Interviewer: Which surface of the target does the binder cover? The target is an MmcQ/YjbR family DNA-binding protein from Carnobacterium, and the design is an 80-residue minibinder.

Target sequence: MKPEYQWIEKLIATLPGAEIVYKDAWQAFTFLIGGKIFAILGTSTGENLLTIKGDPARNEELKELYSDIIPGYHVNKTHWISAKLASPEIPQALLENSLEAAYFLVLGKLPKKVRAQFETEKD

Starting binder: QMSLEDQFMRRIMNLSLEDDVSEEDKDMLDELIKFVKALNEESKREAIEEVLRRGKTRKAVRRVFRRIRRRFGGQLDDDQ

Designer: It covers a helical patch around the target's A25 and W26, strand residues including K23, K36, I37 and W80, and a loop bearing H74, V75 and N76. The binder meets them with its first two helices and the loop between. Every structure and outcome here is inferred from computational prediction, and none is measured.

Interviewer: The first trial is I33Y, in the binder's second helix, where isoleucine rests against the target's A25. True or false: the mutation is predicted to impair recognition.

Designer: True, predicted recognition is impaired. Tyrosine still meets A25, but the backbone hydrogen bond from binder D19 to target K36 disappears. The larger ring may shift how this version of the binder sits. The starting design stays.

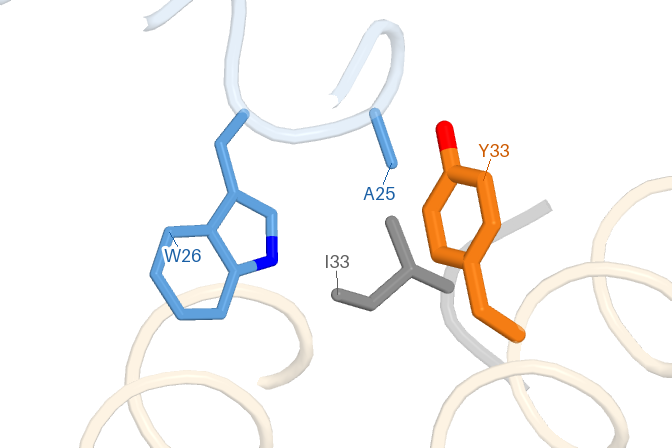
I33Y beside target A25 and W26, with the old side chain gray, the new one orange and target residues blue. Throughout, dashed lines are the polar contacts of just the one model drawn; the description keeps to bonds found in a majority of the models.

Interviewer: V21, in the binder's connecting loop, makes a backbone hydrogen bond to target K36. What happens to predicted binding with V21W?

Designer: It probably deteriorates. Tryptophan finds no lasting contact, and binder K26 loses its hydrogen bond to the backbone of target G35. A bulky side chain may disturb the loop shape that supports both bonds.

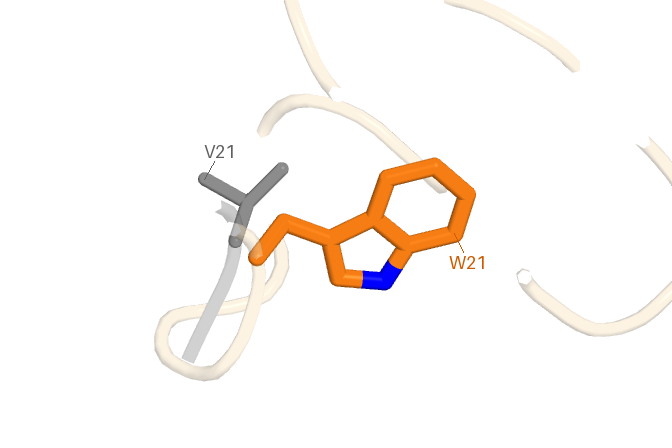
V21W, with the old binder laid onto the new pose and no target residue near enough to draw.

Interviewer: D30, in the binder's second helix, forms a salt bridge with target K23. Which direction does predicted affinity move with D30N?

Designer: Downward. Asparagine only grazes target K23 and W26. It is about the size of aspartate but neutral, which suggests that the negative charge matters here.

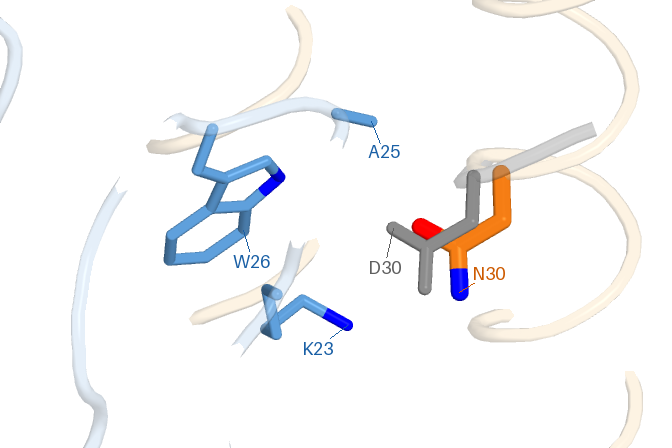
D30N with target K23, A25 and W26.

Interviewer: S16, in the binder's first helix, lies against target W26. After S16V, is the binder expected to bind more or less avidly?

Designer: Less avidly, it seems. Valine keeps that contact, but binder L17 loses its own with W26, and binder R10 moves away from target K77. The branched side chain may crowd the packing around the tryptophan.

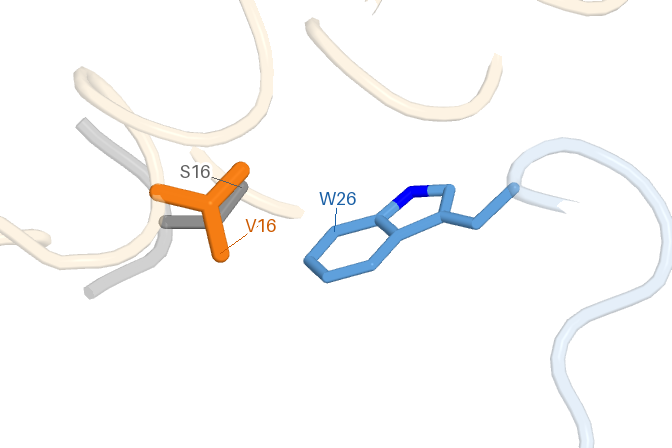
S16V next to target W26.

Interviewer: D30K puts lysine in place of the binder aspartate that pairs with target K23. Is it true that predicted recognition would suffer?

Designer: True, and severely. No reliable bound arrangement emerges, so there are no new contacts to describe. The likely cause is that attraction to K23 becomes repulsion between two lysines.

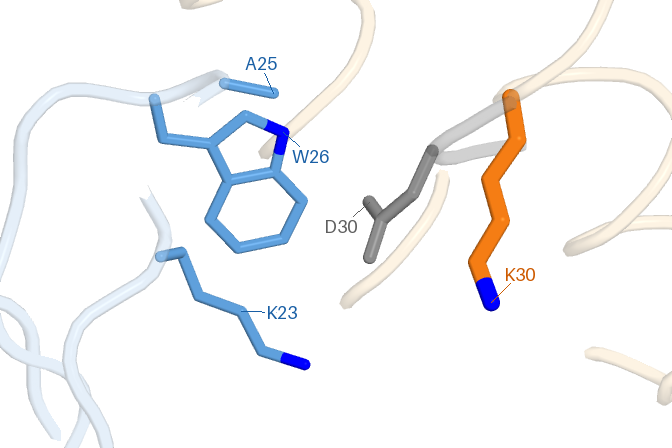
D30K with target K23, A25 and W26.

Interviewer: R10, in the binder's first helix, leans on target H74 and lies near target K77. What happens to binding when the binder carries R10S?

Designer: Predicted binding improves. Serine stays against H74 and adds a hydrogen bond to its backbone, while the positive charge beside K77 is gone. Either the new bond or the relief of repulsion could be responsible. This becomes the best design so far, and R10S is carried forward.

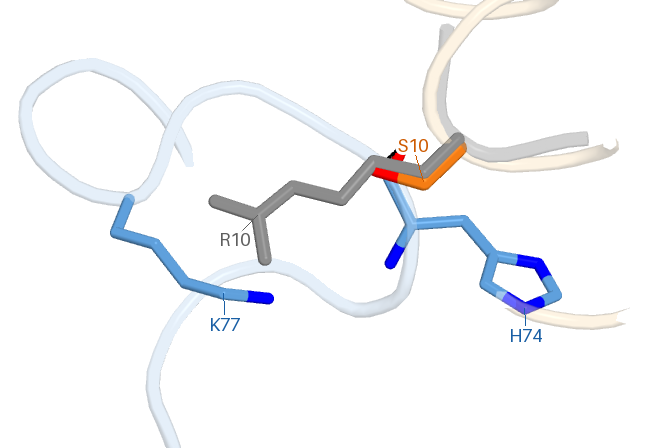
R10S with target H74 and K77.

Interviewer: L17, also in the binder's first helix, nestles among target W26, I37, V75 and W80. Which way does computed affinity move with L17F?

Designer: Sharply downward. Phenylalanine keeps those partners and also reaches target I40, but the backbone bond from binder D19 to target K36 is lost. This hydrophobic pocket probably fits leucine closely, so a rigid ring may displace the adjoining binder loop. Touching more residues need not mean fitting better.

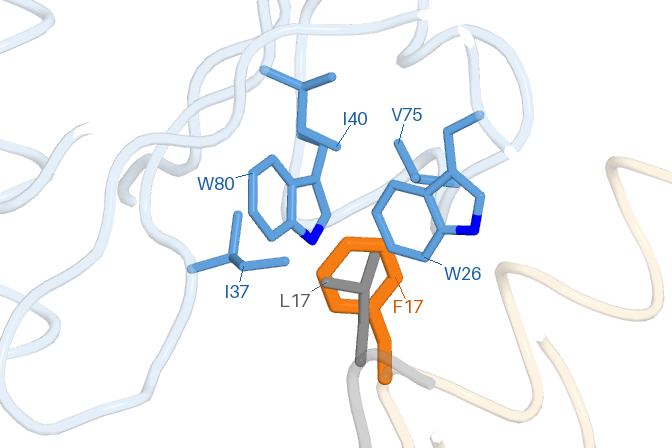
L17F among target W26, I37, I40, V75 and W80.

Interviewer: D78 sits in the binder's tail, with no consistent target contact. After D78A, is modelled binding more or less avid?

Designer: Apparently neither; it looks unchanged. Alanine does not engage the target either, which probably explains the indifference. The mutation is not kept.

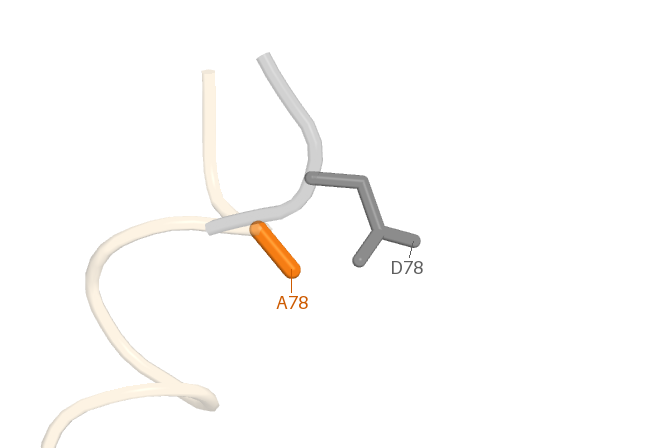
D78A, with no target residue close enough to show.

Interviewer: In the best design so far, binder D30 pairs with target K23 and also rests on A25. True or false: D30E would impair predicted recognition.

Designer: True, it would be impaired. Glutamate preserves the salt bridge but loses the A25 contact. Charge alone seems insufficient, and the shorter aspartate probably fits the spacing better.

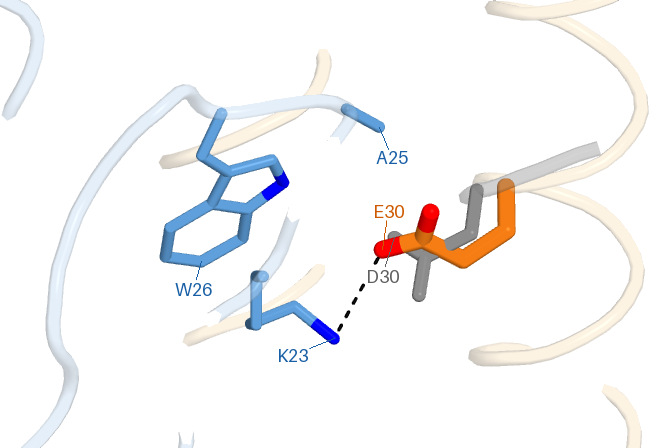
D30E with target K23, A25 and W26.

Interviewer: M9, in the binder's first helix, lies against target W26 and H74. What happens to predicted binding with M9I?

Designer: It probably deteriorates. Isoleucine merely brushes target A25 and W26. Binder D6 loses its hydrogen bond to target H74, and binder D30 leaves A25. In the binder's loop, V21 replaces D19 in backbone bonding to target K36, while D19 gains a salt bridge with target K53. A shorter, branched side chain seems unable to match methionine's reach.

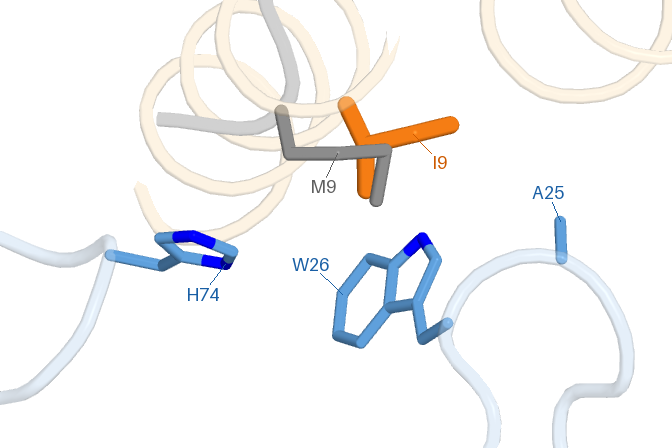
M9I with target A25, W26 and H74.

Interviewer: I33A changes the binder isoleucine that sits on target A25. Which direction does expected affinity take?

Designer: Downward. Alanine scarcely reaches A25. Binder D6 and M9 lose target H74, and binder L17 trades target W26 for I40. New links from binder N14 to the H74 backbone and from binder D19 to target K53 do not make up the difference. Position 33 probably needs enough bulk to support the second helix against the target.

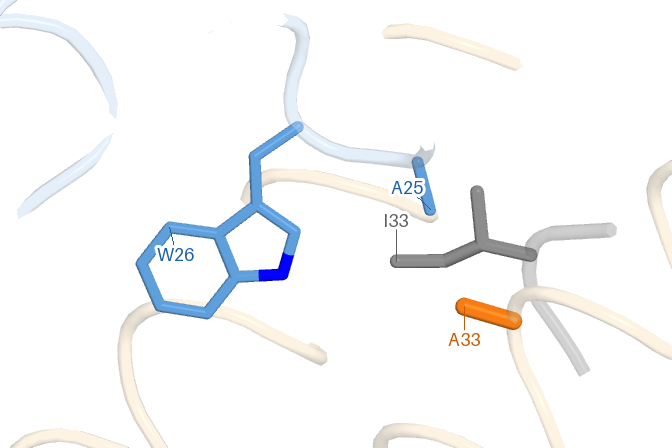
I33A beside target A25 and W26.

Interviewer: M13, in the binder's first helix, contacts target W26 and H74. After M13F, does the modelled binder hold on more or less avidly?

Designer: Far less avidly, it seems. Phenylalanine keeps both partners and adds target V75, and binder D30 gains a hydrogen bond to W26. However, binder L17 loses its contact with W26. The stiff ring may upset packing that flexible methionine accommodates, though the contacts alone don't explain so large a drop.

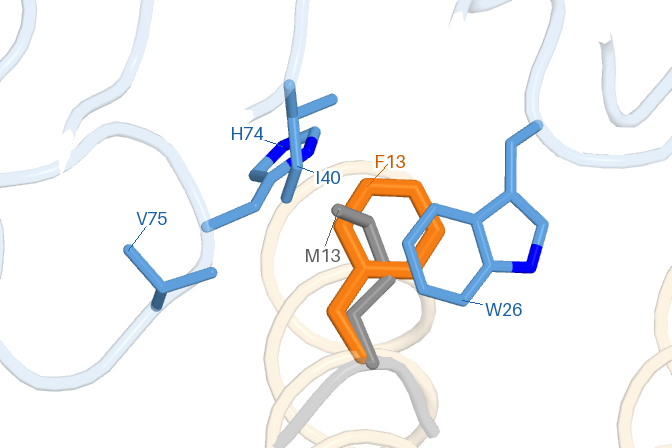
M13F with target W26, I40, H74 and V75.

Interviewer: M9Y replaces the other binder methionine spanning target W26 and H74. Would it be true to say that predicted recognition is impaired?

Designer: It would. Tyrosine holds on to H74 but loses W26. Taken with M9I, this suggests that a slender, flexible chain suits the position better than a branched or aromatic one.

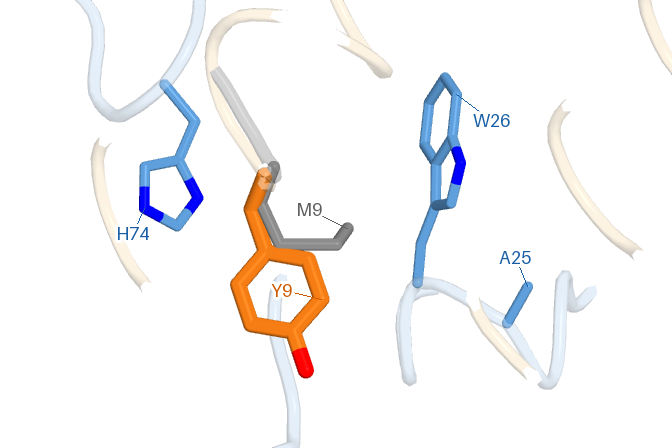
M9Y with target A25, W26 and H74.

Interviewer: Binder D30 still pairs with target K23 and touches A25. What happens to binding with D30R?

Designer: Predicted binding deteriorates greatly, and the binder cannot be placed on the target with confidence. As with lysine, a positive charge facing K23 is the likely problem. Neutralizing or lengthening the aspartate is costly, and reversing its charge costs much more.

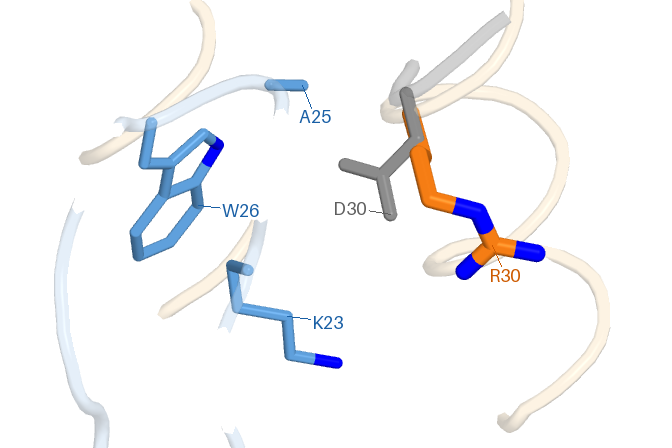
D30R with target K23, A25 and W26.

Interviewer: This trial repeats I33Y, now in the binder carrying R10S, where isoleucine still meets target A25. Which way does predicted affinity move?

Designer: Nowhere; it stays about level. Tyrosine keeps the A25 contact. Binder M13 gains target V75, binder L17 gains target I40, and binder D19 swaps its backbone bond to target K36 for a salt bridge with K53. Meanwhile binder D6 and D30 lose target H74 and A25, respectively. These shifts may cancel out. The same mutation fares worse in the starting design, so its effect appears to depend on the surrounding sequence. Isoleucine stays.

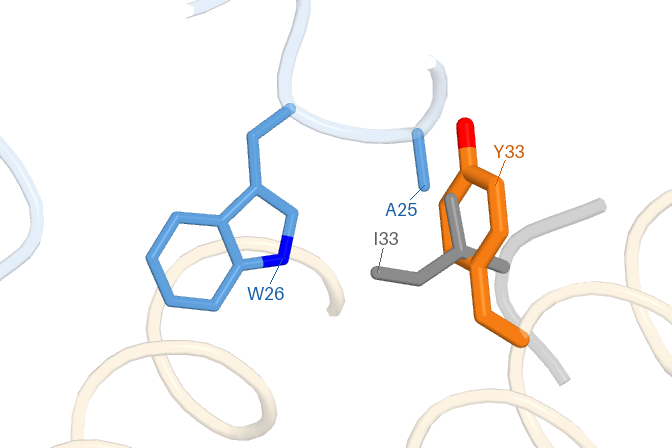
I33Y beside target A25 and W26.

Interviewer: K34, in the binder's second helix, only skims target A25. After K34L, is binding predicted to be more or less avid?

Designer: More avid, it seems. Leucine settles against A25, whose methyl group probably suits a hydrophobic neighbour better than a charged lysine. K34L joins R10S in the best design so far.

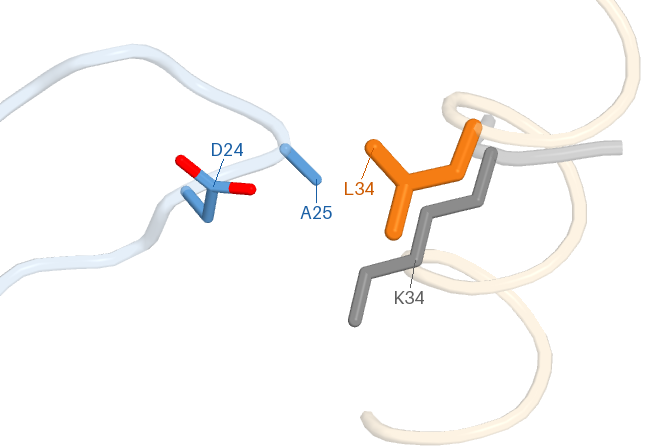
K34L with target D24 and A25.

Interviewer: N40 lies in a binder loop and has no stable contact with the target. True or false: N40D would impair predicted recognition.

Designer: False; predicted recognition stays steady. Aspartate finds no regular partner either, so the added charge probably lies too far from the target to matter. The mutation is not carried forward.

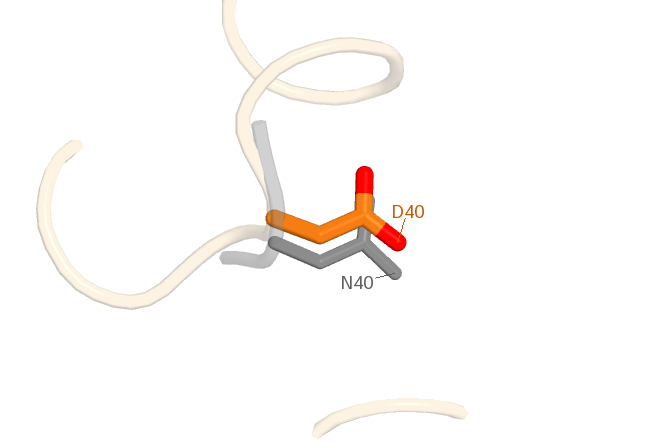
N40D, with no target residue near enough to draw.

Interviewer: Which design is best overall?

Designer: The one carrying R10S and K34L. It is predicted to bind far better than the starting design, and its interface is modelled with confidence.

Final binder: QMSLEDQFMSRIMNLSLEDDVSEEDKDMLDELILFVKALNEESKREAIEEVLRRGKTRKAVRRVFRRIRRRFGGQLDDDQ

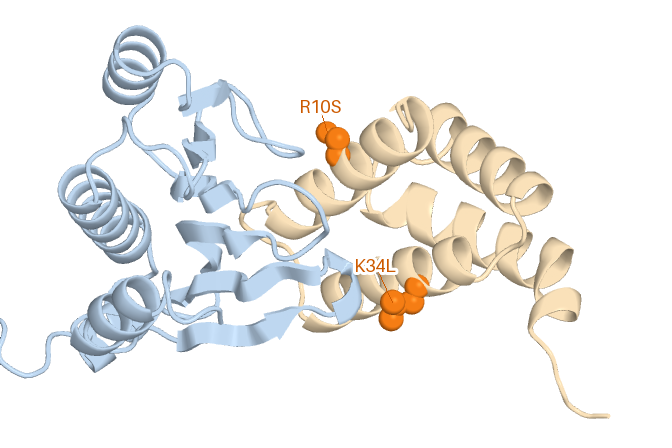
The whole final complex, with the target pale blue, the binder pale orange and the side chains changed by R10S and K34L as orange spheres.

Interviewer: So what does this target want from a binder?

Designer: On the binder's first helix, the predictions favor flexible methionines at 9 and 13, beside target H74 and W26, and leucine at 17 in the pocket of target W26, I37, V75 and W80. Aromatic replacements fare worse at all three positions, especially 13 and 17. Serine is preferred to arginine at 10, near target K77, and to valine at 16, against W26.

On the second helix, they favor aspartate at 30, with the charge and length to meet target K23, and substantial hydrophobic side chains against target A25, namely isoleucine at 33 and leucine at 34. The final model also has hydrogen bonds from binder D6 to target H74, from the binder's D19 backbone to target K36, and from binder N14, K26 and K37 to the target backbone at N76, G35 and A25, although no trial changes those binder residues.

The predictions argue against a positive charge at binder position 30, tryptophan at 21, isoleucine at 9 and alanine at 33. Changes away from the interface, at 40 and 78, make little difference. Overall, they favor side chains that match the local charge and fill the available space without crowding it.